The target was a helix-turn-helix domain-containing protein from Streptomyces.

Target sequence: MLRDDPEIIKKRRELGERIGDLRAAAHHTQDSLCNATGISRSQLQRIEAGEADIRYSELLAIASAVNAEVSALGIIWPPTAR

Starting nanobody, numbered sequentially along the chain: QVQLQESGGGLVQAGGSLRLSCAASGSISSIILTDWDRQAPGKQRELVATIFSNGGTDYADSVKGRFTISRDNAKNTVYLQMNSLKPEDTAVYYCNAAVLLSGEPIKTYWGQGTQVTVSS

Modelled complex:
């Protein structure tokens, strides 16, 4: 199962930490981000702890609420430089 | 507008040390978080270390205890201190950062990379 893959677990933890950092940098508590995105408090806590697979809709809502491009979450590396 | 410039790479013997710098320039309000990544020839790019806006840090298992990431906010510079270097640390090291520019969304910027070569 993808859920149990150690590399996927590592990536979820990396993403969750970055989300929490961007949330704090945007001056959001978890409660205020939940209010802005519609994500439940328990789901946001699991996302930031790397314990949930984030849905794409959740990712987009978080990026919008913190006024960041999705690339700031470290999901996409650029193509190799020319 | 924003430029990230890595420096401090070079050739070093196994067991040696290097300190990489990632200096950010341009009209920057703040750096939110910074990653150091590396890519060895023929291998996938991997995350090495991260420093977050609150000063928290995280490291790849392969470098824990040997590498230290730090930040000088006055200089908009992030450092990677690499101790006890091994030949398997040979790679091009890249910095990338989530950066806040006044009036714009937070965006990620990437440097061009600096070569680190560790000889046995």
């Amino acid at each position: 199962m993808l859920r149990d893959d150690p590399e996927i677990i590592k990536k979820r933890r990396e993403l969750g930490e970055r989300i929490g950092d961007l949330r704090a940098a945007a001056h959001h508590t978890q409660d205020s981000l939940c209010n802005a995105t519609g994500i439940s408090r328990s789901q946001l806590q699991r996302i930031e702890a790397g314990e949930a697979d984030i849905r794409y809709s959740e990712l987009l809502a978080i990026a919008s609420a913190v006024n960041a491009e999705v690339s700031a979450l470290g999901i996409i590396w650029p193509p190799t430089a020319r | 507008q924003v430029q990230l410039q890595e420096s401090g790479g070079g050739l070093v013997q196994a067991g040696g040390s290097l300190r990489l710098s990632c200096a950010a320039s341009g009209s920057i309000s703040s750096i939110i978080l910074t990653d150091w990544d590396r890519q060895a020839p023929g291998k996938q790019r991997e995350l090495v270390a991260t420093i977050f806006s609150n000063g928290g840090t995280d490291y790849a298992d392969s470098v824990k205890g040997r590498f230290t990431i730090s930040r000088d906010n006055a200089k908009n510079t992030v450092y990677l201190q690499m101790n006890s270097l091994k030949p398997e640390d040979t790679a091009v090291y890249y910095c990338n950062a989530a950066v806040l520019l006044s009036g714009e969304p937070i965006k990620t910027y990437w440097g061009q990379g600096t070569q680190v070569t560790v000889s046995s």

All structures, and all judgments of whether a substitution strengthened, weakened or preserved binding, were computed rather than measured.

The p.Thr108Gly mutant was built from the starting design and was predicted to be the stronger binder. In CDR3, Thr108 had rested against target Ser71 and hydrogen-bonded to the backbone of target Ser71 and Ala72. Glycine instead bonded to Ser71 through its own backbone, while binder Phe52 lost its packing against target Arg18. Removing the side chain may have let the main chain settle closer to this helical stretch of the target. The substitution was carried forward.

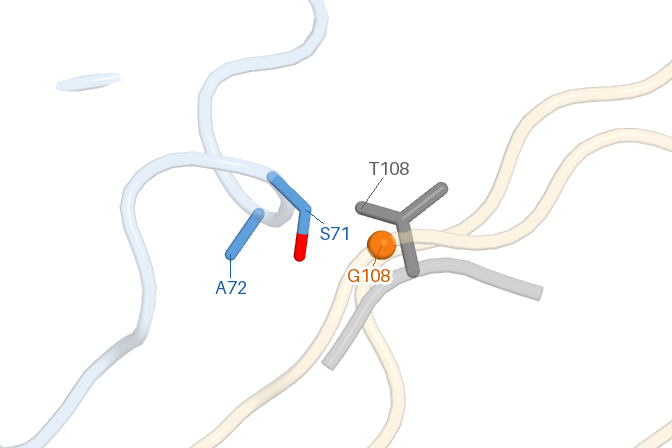
The p.Thr108Gly site beside target Ser71 and Ala72, with the old residue in gray, the new one in orange and target residues in blue. Only one of the repeated predictions is pictured each time, with dashes for its possible hydrogen bonds; the discussion ignores those that don't recur across predictions.

Against the target, p.Leu33Gly + p.Glu104Asp + p.Gly108Ala made for a far worse predicted binder than the best design so far. The mutant could not be placed reliably on the target, so its contacts were unknown. It lacked the CDR1 leucine that had lain against target Arg18 and Asp21, and carried an extra methyl group where CDR3 met target Ser71. Either seemed a likelier cause than shortening binder Glu104, which had only grazed target Asn67.

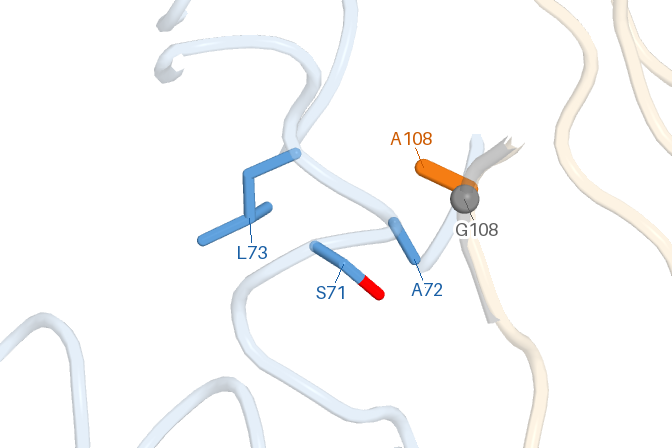
The p.Gly108Ala substitution, laid onto the earlier design's pose, with target Ser71, Ala72 and Leu73.

Swapped into the best design so far, p.Phe52Arg + p.Glu104Gly boosted predicted binding. In CDR2, Phe52 had held an uncharged ring against target Glu17 and Asp21, acids one helical turn apart. Arginine formed salt bridges with both, although neighboring binder Ser53 lost its hydrogen bonds to Asp21. Binder Lys107 also gained a salt bridge with target Glu69, and framework Arg45 a backbone hydrogen bond to target Lys11. Since Gly104 in CDR3 still only grazed target Asn67, charge pairing by Arg52 was the more plausible explanation, though it was not isolated. Both substitutions were kept.

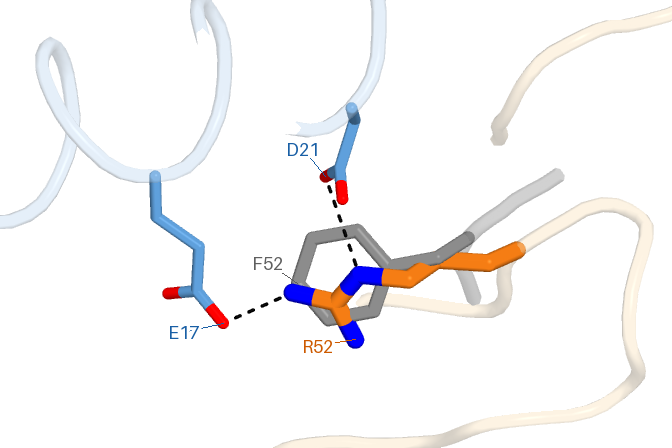
The p.Phe52Arg substitution with target Glu17 and Asp21.

The combination p.Leu100Lys + p.Leu101Arg + p.Lys107Arg, all in CDR3, was about neutral for predicted binding. Position 100 made no lasting contact before or after. Arg101 gained a salt bridge with target Glu69, and Arg107 preserved the one that lysine had made. Another positive charge may have added little at an acid that already had a partner. This mutant was not adopted.

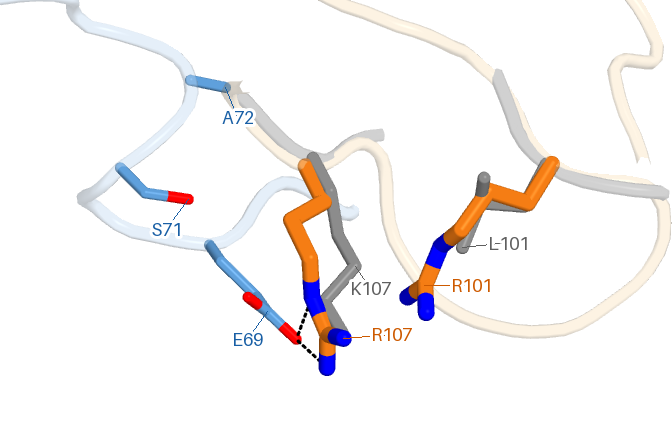
The p.Lys107Arg and p.Leu101Arg substitutions with target Glu69, Ser71 and Ala72.

Built from the best design so far, the p.Ile32Leu + p.Asp58Ser + p.Lys107Arg mutant was computed to be the stronger binder. Asp58 in CDR2 had placed a negative charge close to target Glu17, which the neutral serine merely brushed. Leu32 in CDR1 and Arg107 retained their predecessors' contacts with target Ala25 and Glu69, respectively. Elsewhere, binder Leu33 gained packing against target Leu22, and binder Arg45 came near the like charge of target Lys11. Relief of the repulsion at Glu17 was a reasonable, unproven explanation. All three substitutions were carried forward.

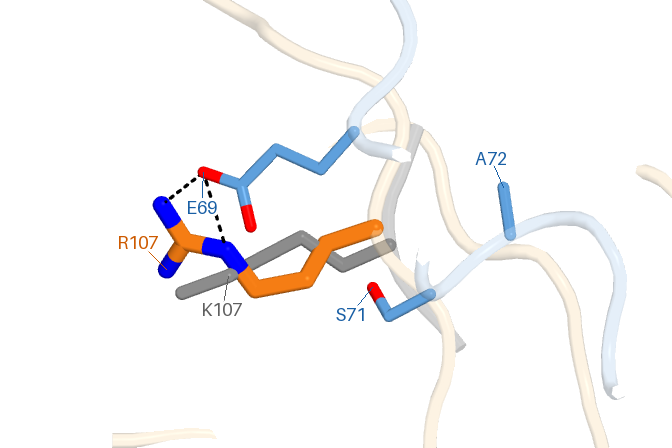
The p.Lys107Arg substitution with target Glu69, Ser71 and Ala72.

Together, p.Arg52Ser + p.Leu100Lys + p.Gly108Leu made for a much worse predicted binder. Serine at binder position 52 gave up the salt bridges to target Glu17 and Asp21, and Lys100 found no stable partner. The nanobody docked differently, with its Leu108 against another surface that included target Thr37, Ile39 and Ala61. Losing the charge pairing while adding bulk beside target Ser71 may have disfavored the original arrangement.

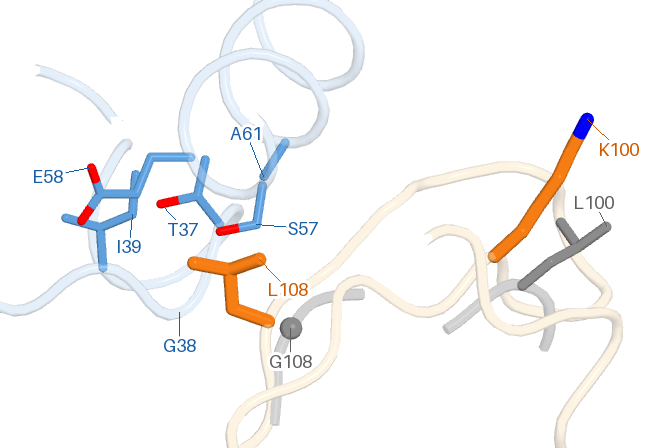
The p.Gly108Leu and p.Leu100Lys substitutions, with the old binder laid onto the new pose, and target Thr37, Gly38, Ile39, Ser57, Glu58 and Ala61.

Introduced into the best design so far, p.Leu33Val + p.Pro105Gly impaired modelled binding. Binder Leu33 had spanned target Arg18, Asp21 and Leu22, whereas the shorter valine reached only Arg18. In CDR3, Pro105 had lain against target Asn67 and Glu69, but glycine scarcely met Asn67 and probably loosened the loop. Both substitutions removed packing, and their shares could not be separated.

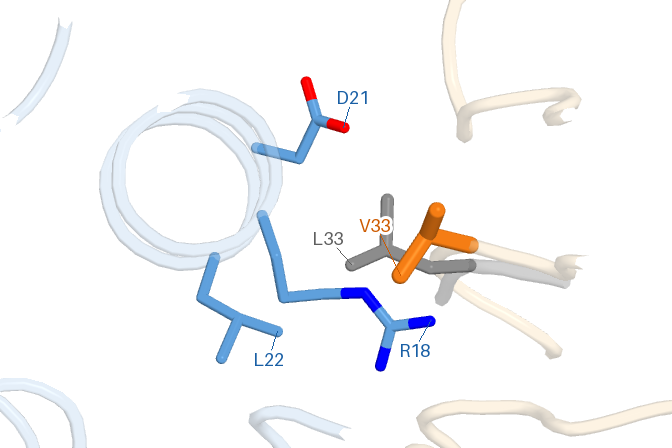
The p.Leu33Val substitution with target Arg18, Asp21 and Leu22.

The substitution p.Leu33Tyr was strongly unfavorable for predicted binding. Tyrosine stayed against target Arg18 and hydrogen-bonded to the backbone of target Ala72, but no longer packed against target Asp21 or Leu22. Binder Asn96 also lost its bond to Arg18, and binder Trp110 its contacts with target Ile76 and Trp77. Some new packing appeared nearby, yet accommodating the ring apparently cost more than it returned.

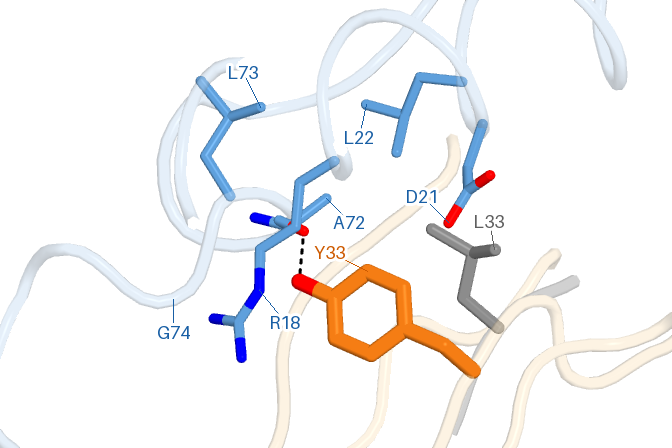
The p.Leu33Tyr substitution with target Arg18, Asp21, Leu22, Ala72, Leu73 and Gly74.

The p.Leu32Tyr + p.Ser58Lys + p.Ala98Glu mutant was built from the best design so far and was predicted to be by far the weaker of the two. No dependable bound structure emerged. Ala98 in CDR3 had sat just within reach of target Arg18, Leu22 and Ala72, so glutamate might have forced a charge into a tight, partly nonpolar space. The bulkier Tyr32 near target Ala25, or Lys58 near target Glu17, could also have contributed.

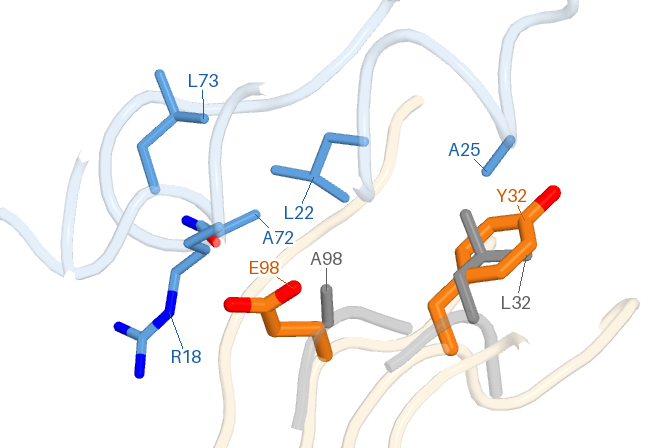
The p.Ala98Glu and p.Leu32Tyr substitutions with target Arg18, Leu22, Ala25, Ala72 and Leu73.

Against the target, p.Ile106Gly made for a far worse binder in the calculations. Glycine preserved this CDR3 position's main-chain hydrogen bonds with target Asn67 and Glu69 but lost the packing against target Ala68. Framework Tyr94 also parted from target Trp77. Backbone pairing alone therefore seemed insufficient, and the branched side chain probably both covered nonpolar surface and steadied the paired segment.

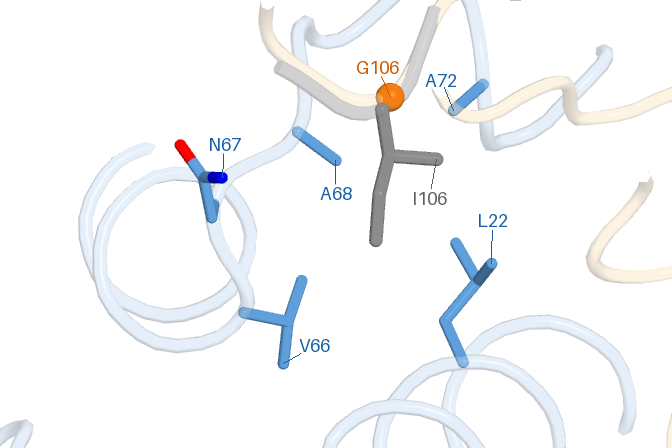
The p.Ile106Gly substitution with target Leu22, Val66, Asn67, Ala68 and Ala72.

Swapped into the best design so far, p.Asn96Ser weakened predicted binding. Asn96, at the base of CDR3, had hydrogen-bonded to target Arg18. Serine, presumably too short to span the gap, made no persistent contact, and binder Trp110 lost its hydrogen bond to the backbone of target Ile76. Reach appeared to matter here as well as polarity.

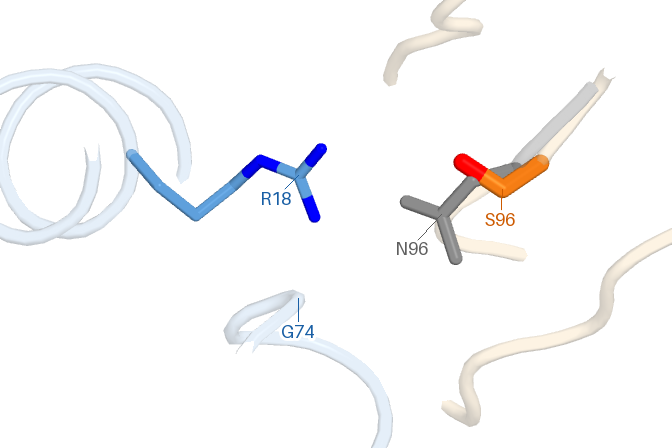
The p.Asn96Ser substitution with target Arg18 and Gly74.

The substitution p.Ser58Thr was essentially neutral for computed binding. Like serine, threonine at this CDR2 position only skimmed target Glu17. Its extra methyl group changed neither charge nor contacts, consistent with some spare room at the edge of the interface. Serine was retained.

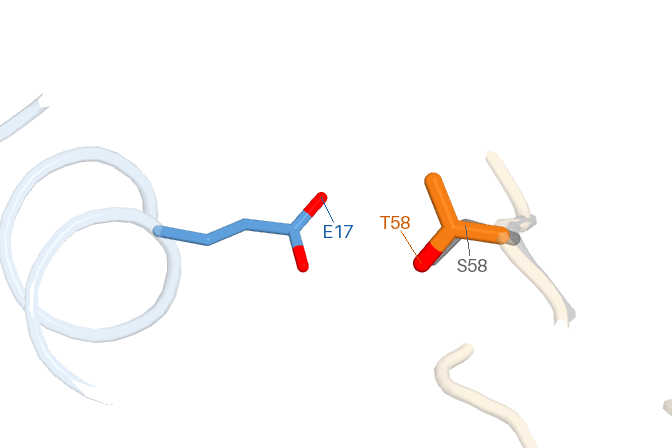
The p.Ser58Thr substitution with target Glu17.

Made from the best design so far, the p.Asp35Leu + p.Ser53Glu + p.Ser58Gly mutant was the weaker predicted binder. Asp35 in CDR1 had formed a salt bridge with target Arg18; leucine could lean against that arginine but could not balance its charge. In CDR2, Glu53 remained marginal to target Ala25, and Gly58 lost a faint contact with target Glu17. Binder Trp110 also lost its bond to target Ile76. The missing salt bridge was the leading suspect, though it was not tested alone.

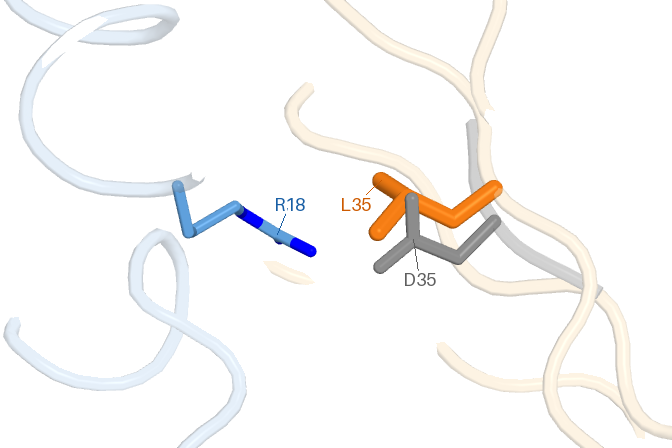
The p.Asp35Leu substitution with target Arg18.

In combination, p.Ser53Asp + p.Ser58Asp + p.Gly104Ser made for a much worse modelled binder. Binder Asp58 restored the like charge beside target Glu17, and Asp53 added another acid to CDR2 without finding a partner. Ser104, like glycine, hardly reached target Asn67. A new salt bridge between framework Glu46 and target Lys10 did not rescue the mutant. Repulsion from the target's acidic patch fitted both this result and the earlier gain when Asp58 was among the residues replaced.

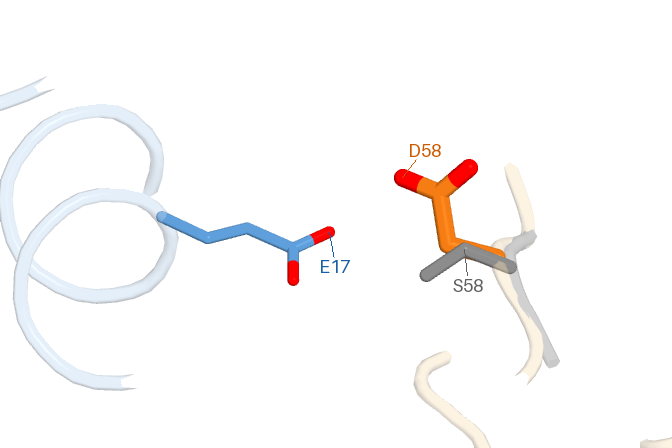
The p.Ser58Asp substitution with target Glu17.

Placed in the best design so far, p.Asp35Asn + p.Thr50Gly + p.Arg107Tyr severely impaired predicted binding. The mutant yielded no trustworthy complex. Binder Asp35 and Arg107 had paired with target Arg18 and Glu69, respectively, and neutralizing both may have released separate anchors at once. Thr50 had only brushed target Asp21, although glycine there might have made CDR2 less stable.

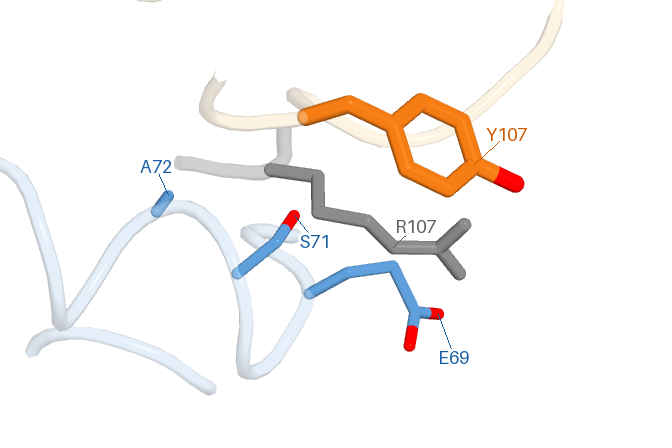
The p.Arg107Tyr substitution with target Glu69, Ser71 and Ala72.

On its own, p.Leu33Phe was highly unfavorable for predicted binding. Phenylalanine in CDR1 met target Arg18, Asp21 and Leu22 just as leucine had, so the contacts did not explain the loss. Taken with the tyrosine mutant, the result suggested that a rigid aromatic ring fitted this site poorly.

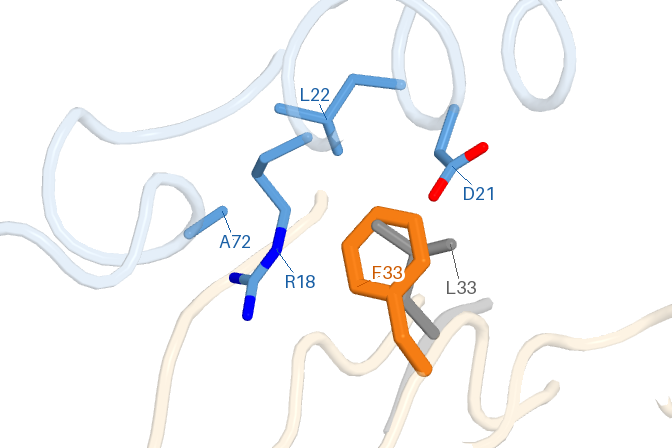
The p.Leu33Phe substitution with target Arg18, Asp21, Leu22 and Ala72.

The p.Leu33Phe + p.Ser53Gly + p.Gly108Ala mutant, built from the best design so far, was expected to bind far more weakly. The nanobody shifted, and its Phe33 lay against target Arg18 and Leu73, leaving Asp21 and Leu22. Binder Ala108 touched target Ser71 without glycine's hydrogen bond, Gly53 made no lasting contact, and Arg45 lost its bond to target Lys11. Because p.Leu33Phe alone had caused a large predicted loss, the cost of the other substitutions remained uncertain.

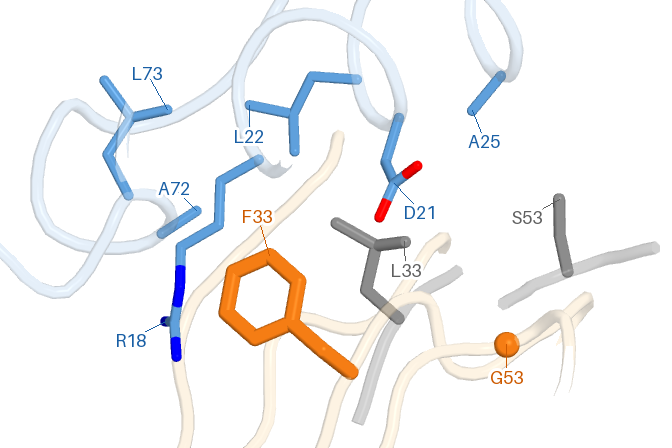
The p.Leu33Phe and p.Ser53Gly substitutions with target Arg18, Asp21, Leu22, Ala25, Ala72 and Leu73.

Against the target, p.Leu33Arg + p.Gly104Ser made for a worse predicted binder. Binder Arg33 gained salt bridges with target Glu17 and Asp21, but brought its positive charge beside target Arg18 and gave up the packing against target Leu22. In CDR3, Ser104 stayed peripheral and Pro105 lost contact with target Glu69. Repulsion and lost packing may have outweighed the new charge pairs.

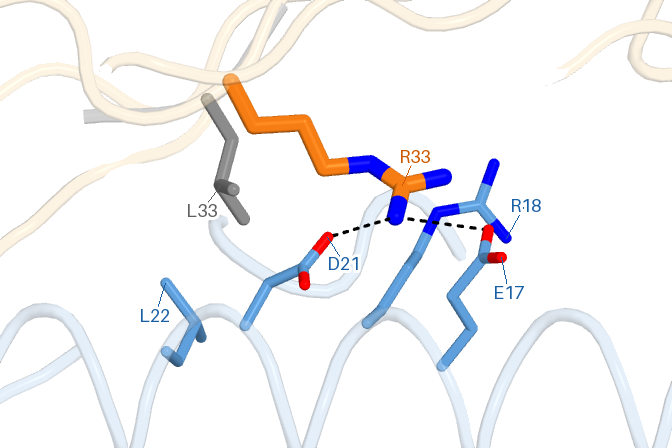
The p.Leu33Arg substitution with target Glu17, Arg18, Asp21 and Leu22.

The best design overall carried p.Ile32Leu + p.Phe52Arg + p.Asp58Ser + p.Glu104Gly + p.Lys107Arg + p.Thr108Gly. It was predicted to bind far better than the starting nanobody, and its interface was modelled with confidence.

Final sequence: QVQLQESGGGLVQAGGSLRLSCAASGSISSILLTDWDRQAPGKQRELVATIRSNGGTSYADSVKGRFTISRDNAKNTVYLQMNSLKPEDTAVYYCNAAVLLSGGPIRGYWGQGTQVTVSS

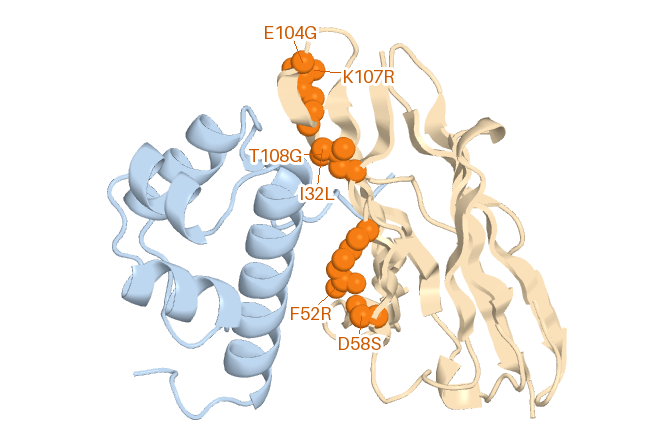
The whole final complex, with the target in pale blue, the binder in pale orange and side chains that differ from the start as orange spheres.

The predictions favored a binder that matched the mixed charges of the target helix: Arg52 against target Glu17 and Asp21, and Asp35 and Asn96 against target Arg18. Leucine was preferred at binder position 33, where it reached target Leu22, with an aliphatic neighbor at 32 covering target Ala25. Binder position 58 suited a small, neutral serine or threonine.

In CDR3, the predictions favored Pro105 and the branched, nonpolar Ile106 along the target loop from Asn67 to Glu69, a positive side chain at 107 for target Glu69, and glycine at 108 beside target Ser71. Framework Gln39, Arg45, Tyr94 and Trp110 gathered around target Trp77, and framework Leu47 met target Glu14, although none of these was varied.

The clearest things to avoid, each disfavored as a single substitution in the binder, were an aromatic ring at 33, loss of the side chain at 106 and shortening of Asn96. Combined mutants also argued, less directly, against acids in CDR2, added bulk at 108 and removal of the charges at 35, 52 and 107. An additional salt bridge did not by itself ensure better predicted binding.